Editing a nanobody against Immunity protein 53

The target is Immunity protein 53 from Pontibacter: MVFEFYLGGYGRDNNFNIILRDKNLYISTYHSIPLPEHFKLIQTDCDNDWLYLISYLKSCRWNKRYDSEILDGTQWELKVKGNGININSYGSNSYPQEFDEFLGILNRLIKSTGYSIVK

The starting nanobody, numbered sequentially like the target, is: EVQLVESGGGLVQPGGSLRLSCAASGFDFSGTNMGWFRQAPGQEREFVAWINDRGSRTYYSDSAKGRFTISRDNAKNTVYLQMNSLKPEDTGVYFCAKTESILAIREFFDSWGQGTQVTVSS

Co-folded model of the target and the binder:
């Protein structure tokens, strides 16, 4: 299964990166660092918040691209493939209807990292 | 067959510049994220620069930031590394690589070129 999420952009203090590898989520605000020294890790095996997130995403139907006329601000990208999900979407200050609830679920999942991802 | 072919390496004096090119074929280049890594003898490949598929996001190692610029031309299926203010510690083999990942972690790159030698020596 592929799960990758980026949210950040010009003028933001943090750029969040999340990637699934070997049933572990690696979460960081760094762009270029070898594992594992600068990633916070969540094991997804038997994790109820992870299972809930995947179940939620199964019901999502996202466009490829979400644009706005705003030049600066938030950029995001979500790639999820597997378990009946096929999302490959990105946006600039524009979001699918489901995005706020997606972030809410994701923030519950990553709560132990101390990170909180906001638009 | 996936092919990544680096060129533009060579011998240059400290403070000089080089532009590396990586010609890509055998995959959907415009939908793929690209990176540059380098390797000195006896060391592991280290990250240099990364660029997403549409050129809107770039990442640099601390040693490259401010001196190197990654770019891409999706019409030519080519990624570039402009290297300025070169130092002896920049000496090594430079590899182009592709990834489906939004992160610039070596283990997430799934195909690599054979590399081009860069030597910075007085």

All structures and effects described here come from computation, and none has been measured in an experiment.

Problem: The starting design is the first reference, meaning the best design so far. How does the CDR2 edit R57K compare with it?

Solution: It is strongly disfavored by the calculation. The binder's Arg57 lies against target Tyr6 and forms a salt bridge with target Glu77, whereas the lysine candidate has no reliably predicted binding mode. Lysine keeps the positive charge, so arginine's longer reach or flat guanidinium group probably matters too. The edit is dropped.

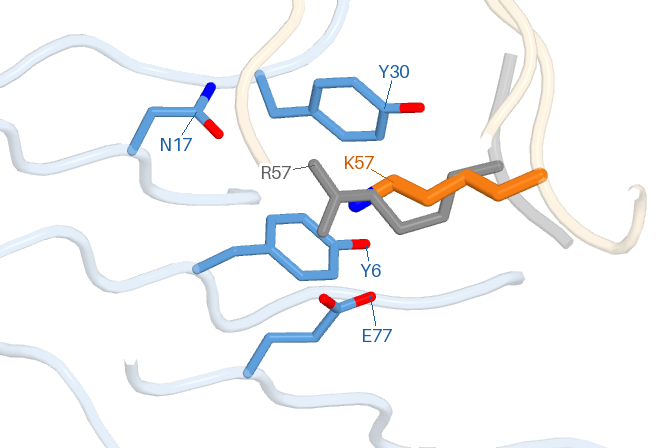
R57K is shown with the old side chain in gray, the new one in orange, and target Tyr6, Asn17, Tyr30 and Glu77 in blue. In every panel, a dashed line is a polar contact in that particular model; the text counts only contacts that most of the models share.

Problem: What happens when I105A shortens a side chain in CDR3?

Solution: Predicted affinity is about unchanged. Ile105 rests on target Leu35, while alanine makes no lasting contact, and the binder's Glu107 now meets target Arg21. The isoleucine contact seems either dispensable or offset by the new one. The reference keeps Ile105.

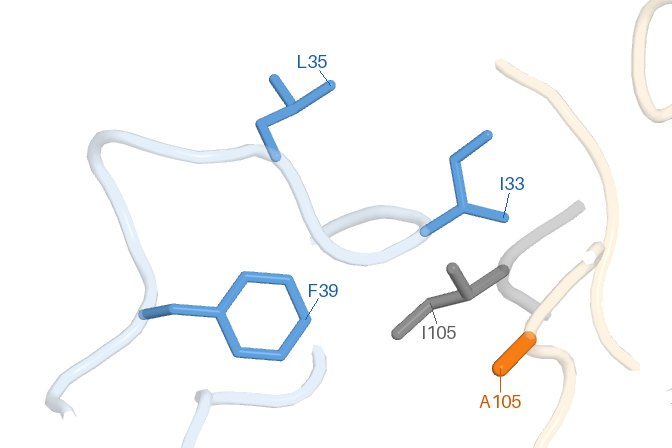
I105A is shown beside target Ile33, Leu35 and Phe39.

Problem: R54L replaces a charged CDR2 residue with a hydrophobic one. How does this candidate fare?

Solution: The edit is expected to enhance affinity greatly. Arg54 pairs with target Glu77 and touches target Tyr90. Leucine gives up that salt bridge and sits against target Lys64, Arg65 and Tyr90. Nearby, binder Asn52 gains a hydrogen bond to target Glu77, and binder Asp53 gains a salt bridge to target Lys64, although it also approaches the like charge of Glu77.

A neutral side chain plausibly suits this positive target loop better, since it can lie along the carbon stems of lysine and arginine without repulsion. The R54L candidate becomes the reference.

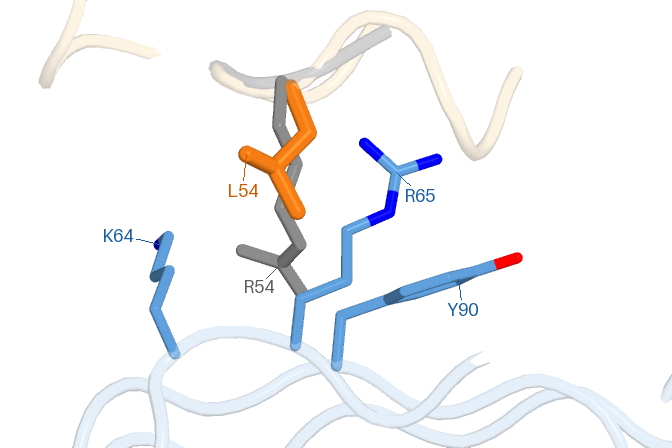
R54L is shown with target Lys64, Arg65 and Tyr90, the old binder laid onto the new pose.

Problem: With Leu54 in place, what does I102H do in CDR3?

Solution: A large reduction in affinity is expected. Ile102 hydrogen-bonds through its backbone to target Glu4 and nestles among target Glu4, Phe5, Glu77 and Lys79. With histidine, the nanobody cannot be placed with confidence. The polar imidazole may be a poor substitute for a hydrophobic group on these strands, and the edit is set aside.

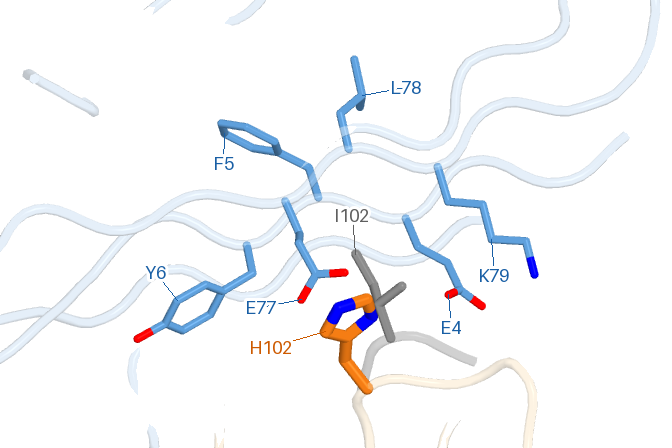
I102H is laid onto the earlier design's pose, near target Glu4, Phe5, Tyr6, Glu77 and Lys79.

Problem: How does the calculation judge E100Y, which trades an acid for an aromatic ring in CDR3?

Solution: It strongly disfavors the candidate. Glu100 holds target Lys79 through both a backbone hydrogen bond and a salt bridge. Tyrosine yields no dependable model of the complex. It cannot pair with the lysine's charge as a carboxylate does, and it is bulkier, so either difference could be responsible. Glu100 stays.

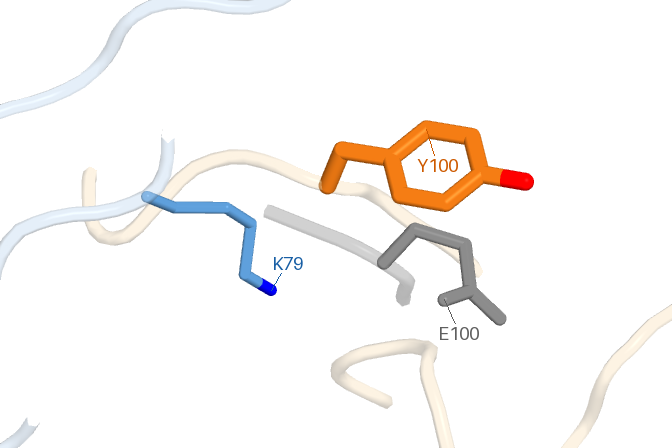
E100Y is shown next to target Lys79.

Problem: R57W puts a broad aromatic side chain into CDR2. What is the effect?

Solution: Affinity is expected to fall sharply. Tryptophan could in principle cover target Tyr6 as Arg57 does, but it cannot form the salt bridge to target Glu77, and no convincing complex emerges. Taken with the lysine result, this suggests that neither a flat surface nor a charge is enough alone. The reference is unchanged.

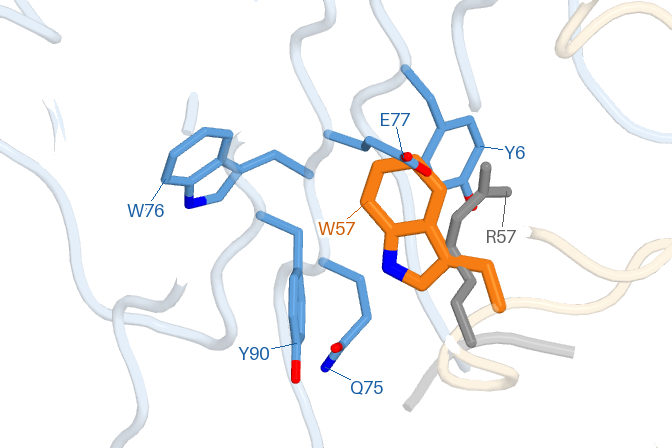
R57W is shown among target Tyr6, Gln75, Trp76, Glu77 and Tyr90.

Problem: What follows from S101K, which adds a long, positive side chain to CDR3?

Solution: This candidate is heavily disfavored by the calculation. Ser101 hydrogen-bonds to target Glu4. Lysine might seem a natural partner for that acid, yet it leaves the binder's placement uncertain. Where a short hydroxyl group already reaches its partner, lysine may simply be too long. Serine is retained.

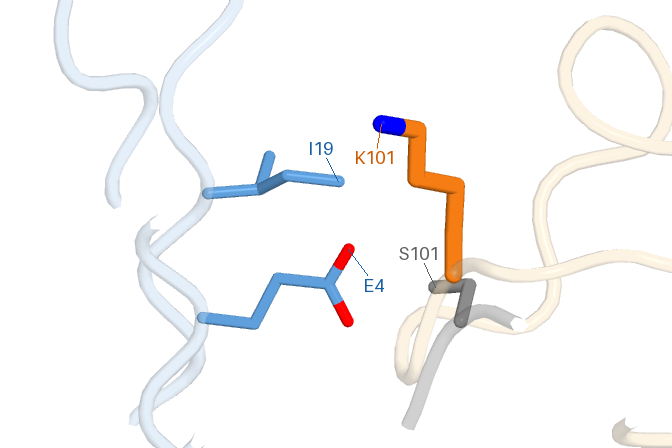
S101K is shown with target Glu4 and Ile19.

Problem: Does enlarging a small hydrophobic CDR3 residue with A104I help or hurt?

Solution: It is expected to reduce affinity greatly. Ala104 only grazes target Ile33, while isoleucine presses against target Pro34 and Leu35. However, the salt bridge between binder Glu100 and target Lys79 disappears. The extra bulk may shift CDR3, though the contacts do not fully explain so large a loss. Added local packing need not improve the whole interface, and Ala104 stays.

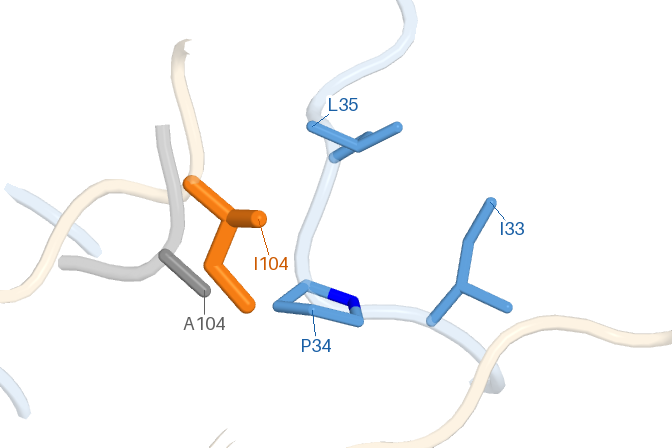
A104I is shown beside target Ile33, Pro34 and Leu35.

Problem: How does R57M fare, with a long, flexible, uncharged side chain in CDR2?

Solution: The calculation disfavors it by a wide margin and finds no trustworthy arrangement of the two proteins. Methionine resembles the stem of arginine and might touch target Tyr6, but it offers no charge to target Glu77. This again points to the guanidinium group, and Arg57 is kept.

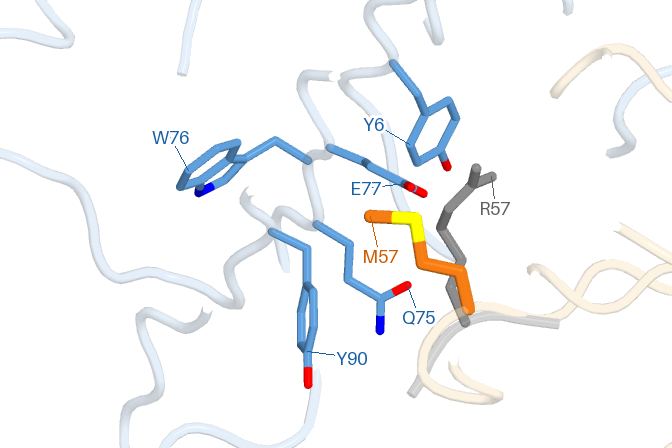
R57M is shown among target Tyr6, Gln75, Trp76, Glu77 and Tyr90.

Problem: I102Y introduces a phenol ring into CDR3. How does it compare with the reference?

Solution: It is favored by the calculation. Tyr102 keeps the backbone hydrogen bond to target Glu4 and the packing against target Glu4, Phe5 and Glu77. It also reaches target Tyr6, and it hydrogen-bonds to the backbone of target Lys79, a residue that isoleucine only leans on. Elsewhere, binder Phe47 meets target Leu35, binder Arg57 meets target Gln75, and binder Tyr59 hydrogen-bonds to target Tyr6, while binder Leu103 leaves target Ile19.

Tyrosine probably preserves isoleucine's hydrophobic cover while placing a polar tip farther out than histidine can. This candidate, carrying R54L+I102Y, becomes the reference.

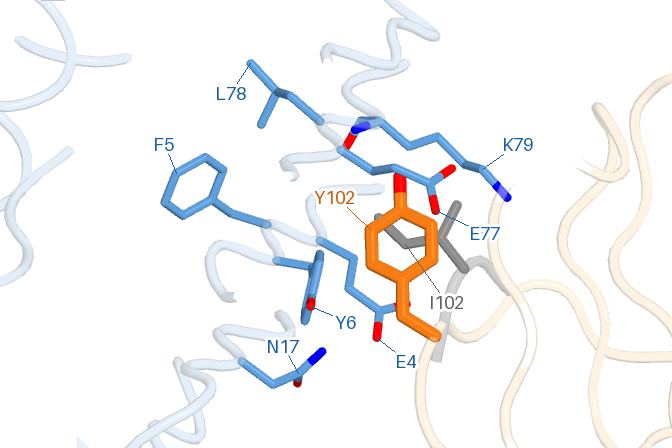
I102Y is shown with target Glu4, Phe5, Tyr6, Asn17, Glu77, Leu78 and Lys79.

Problem: On this new reference, what comes of trimming a CDR2 side chain with R57A?

Solution: Much weaker binding is predicted. Arg57 now spans target Tyr6 and Gln75 while pairing with target Glu77. A methyl group is unlikely to replace any of these interactions, and the alanine candidate has no well-defined bound position. The edit is not carried forward.

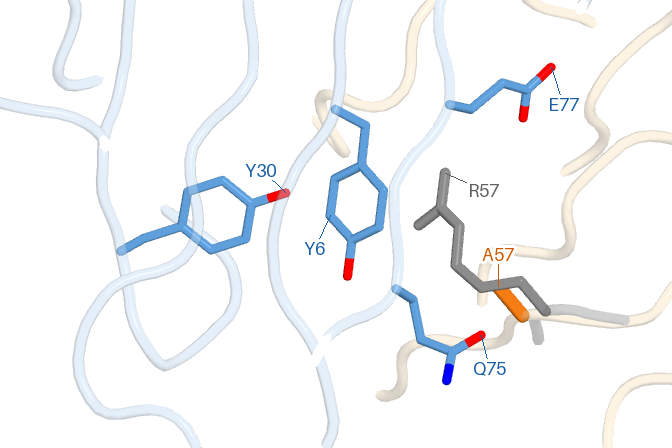
R57A is shown with target Tyr6, Tyr30, Gln75 and Glu77.

Problem: What does an added negative charge in CDR2, from S56D, do?

Solution: It is expected to reduce affinity steeply. Ser56 sits against target Tyr90, and with aspartate the modelled complex becomes unreliable. A carboxylate may be costly to strip of water beside an aromatic ring, especially in a loop that already holds binder Asp53 near target Glu77. Ser56 remains.

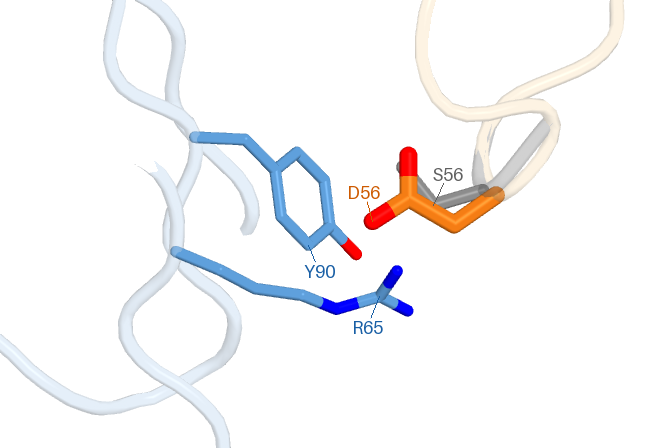
S56D is laid onto the earlier design's pose, beside target Arg65 and Tyr90.

Problem: L103T makes a CDR3 residue smaller and more polar. What is the result?

Solution: The edit is strongly disfavored by the calculation. In the reference, Leu103 is surrounded by target Asn17, Tyr30, Pro34, Pro36 and Phe39, a largely hydrophobic set of neighbors. Threonine gives no credible docking, probably because it is too short and polar to fill this space. Leucine is kept.

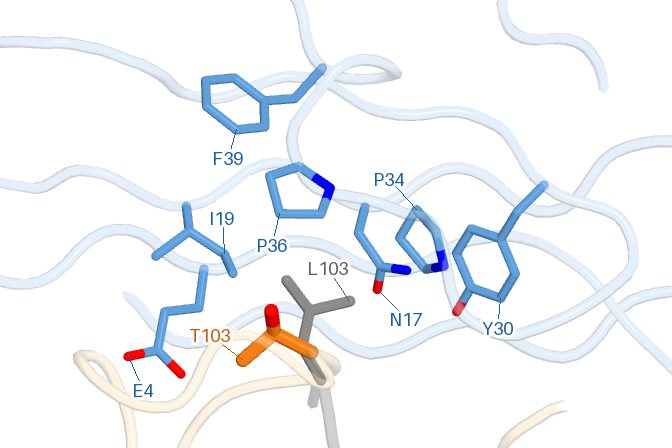
L103T is shown among target Asn17, Ile19, Tyr30, Pro34, Pro36 and Phe39.

Problem: How does CDR3 respond to S101T, which keeps the hydroxyl and adds a methyl group?

Solution: Affinity is expected to drop. Thr101 touches target Ile19 but lacks serine's hydrogen bond to target Glu4. Binder Asp53 gains packing and a hydrogen bond with target Tyr90, and binder Ile105 meets target Leu35. In exchange, target Lys64 loses its salt bridge with binder Asp53 and its contact with binder Leu54, and binder Asn52 no longer packs against target Glu77. Even a little extra bulk here seems to shift the interface, so Ser101 stays.

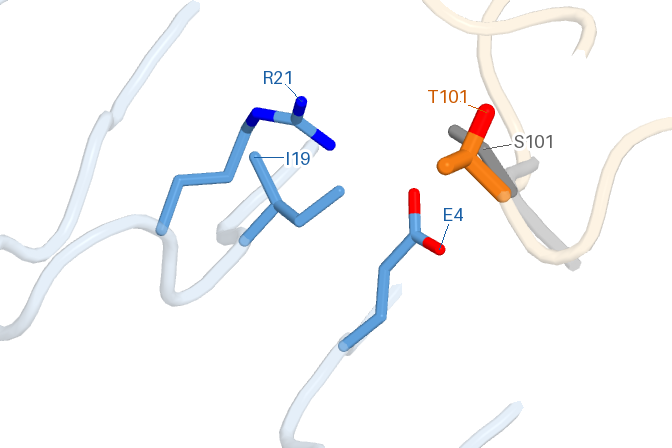
S101T is shown with target Glu4, Ile19 and Arg21.

Problem: What happens when N33W places a large ring system in CDR1?

Solution: The calculation disfavors it heavily. Asn33 only brushes target Lys79, yet tryptophan leaves the binding mode unresolved. Losing so faint a contact hardly explains the result, and a lack of room for the indole is one possibility. The reference keeps Asn33.

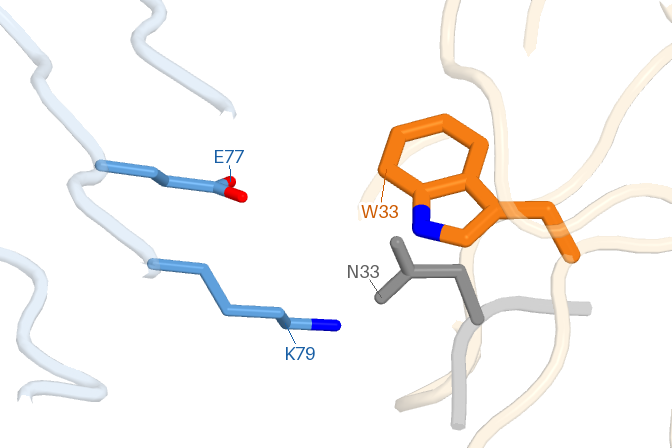
N33W is shown near target Glu77 and Lys79.

Problem: Y59F removes a hydroxyl group from CDR2. How does this candidate compare?

Solution: It is expected to bind less tightly. Tyr59 hydrogen-bonds to target Tyr6 and Tyr30 and lies against target Tyr30, Ser32 and Pro34. Phenylalanine still fits, touching target Tyr6, Tyr30 and Pro34, but the hydrogen bonds are gone. Their loss is the likely cost, and the tyrosine is retained.

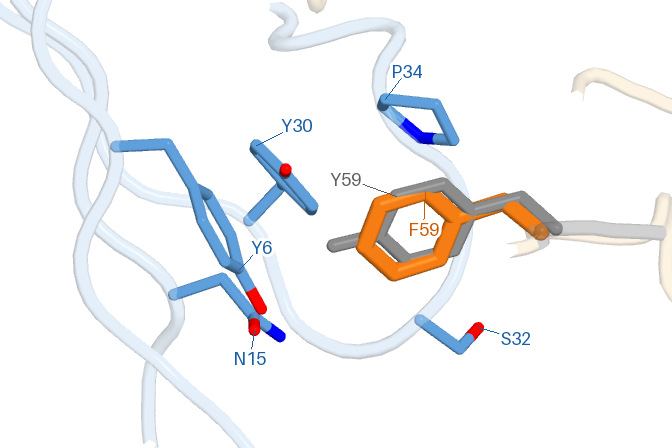
Y59F is shown with target Tyr6, Asn15, Tyr30, Ser32 and Pro34.

Problem: With Tyr102 present in the binder, what does restoring the original CDR2 residue with L54R do?

Solution: The reversal is disfavored by the calculation. Arg54 regains its salt bridge with target Glu77 and still touches target Tyr90, but leucine's contacts with target Lys64 and Arg65 vanish. Binder Asn52 loses its hydrogen bond and packing with Glu77, and binder Asp53 loses its salt bridge with Lys64. This supports the idea that Leu54 helps its neighbors engage the target, and it stays.

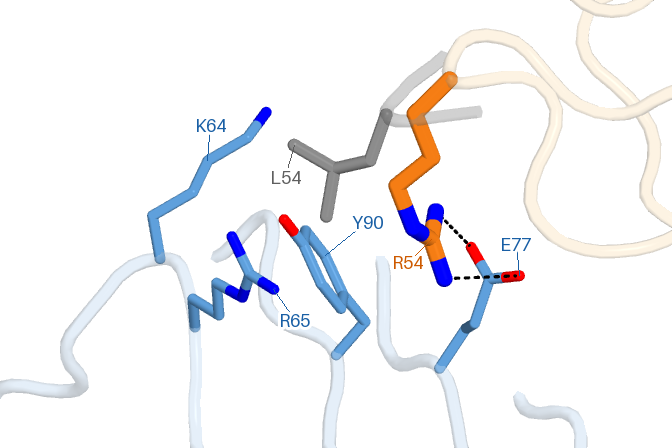
L54R is shown with target Lys64, Arg65, Glu77 and Tyr90.

Problem: How does S101R fare, bringing a guanidinium group into CDR3?

Solution: A large loss of affinity is expected. Although arginine could in principle pair with target Glu4, the hydrogen-bond partner of Ser101, no reliable complex is predicted. With threonine disfavored and both long residues more so, limited space is the simplest reading. The reference stands.

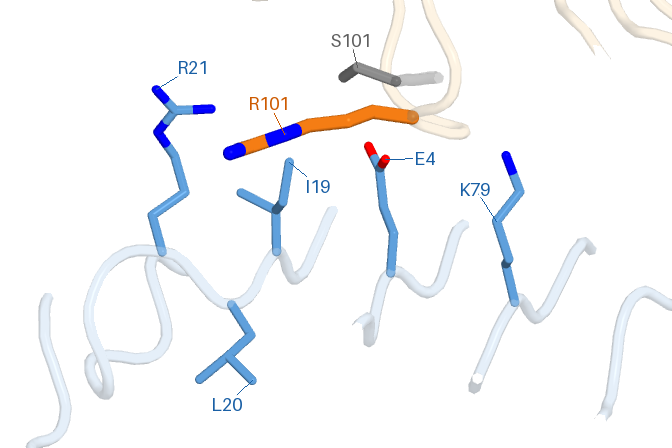
S101R is laid onto the earlier design's pose, near target Glu4, Ile19, Leu20, Arg21 and Lys79.

The best design overall carries R54L+I102Y, has a confidently modelled interface, and is strongly favored over the start by the calculation. Its sequence is: EVQLVESGGGLVQPGGSLRLSCAASGFDFSGTNMGWFRQAPGQEREFVAWINDLGSRTYYSDSAKGRFTISRDNAKNTVYLQMNSLKPEDTGVYFCAKTESYLAIREFFDSWGQGTQVTVSS

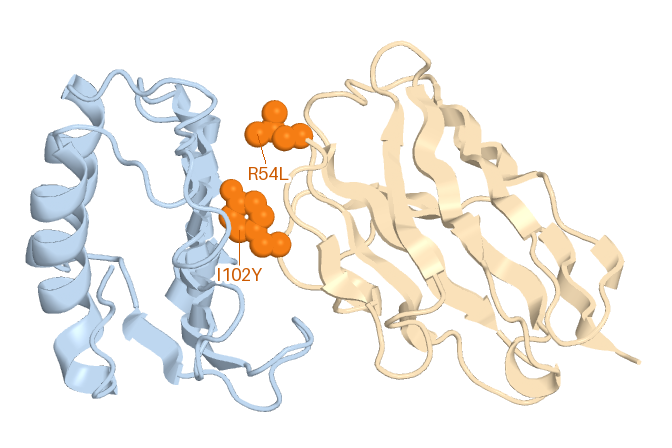
The whole final complex is shown with the target in pale blue, the binder in pale orange, and the side chains that differ from the start as orange spheres.

For this target, the predictions favor an interface carried by CDR2 and CDR3. In CDR2 they favor hydrophobic Leu54 against target Lys64, Arg65 and Tyr90, with binder Asn52 and Asp53 making polar contacts alongside. They also prefer a small, neutral Ser56, the hydroxyl of Tyr59 for target Tyr6 and Tyr30, and Arg57 to join target Tyr6 and Glu77. Lysine, methionine, tryptophan and alanine are all predicted to be far poorer than that arginine.

In CDR3 they favor Glu100 near target Lys79, although only its backbone hydrogen bond appears in the final model, and a small Ser101 to bond with target Glu4. Tyrosine is preferred at binder position 102, where it covers the target's strands and bonds to their backbone, and leucine at 103, among the target's prolines and aromatic rings. Binder position 105 tolerates alanine in the starting design. The predictions argue against extra bulk at binder positions 33, 101 and 104, arginine at 54, aspartate at 56, tyrosine at 100, histidine at 102 and threonine at 103.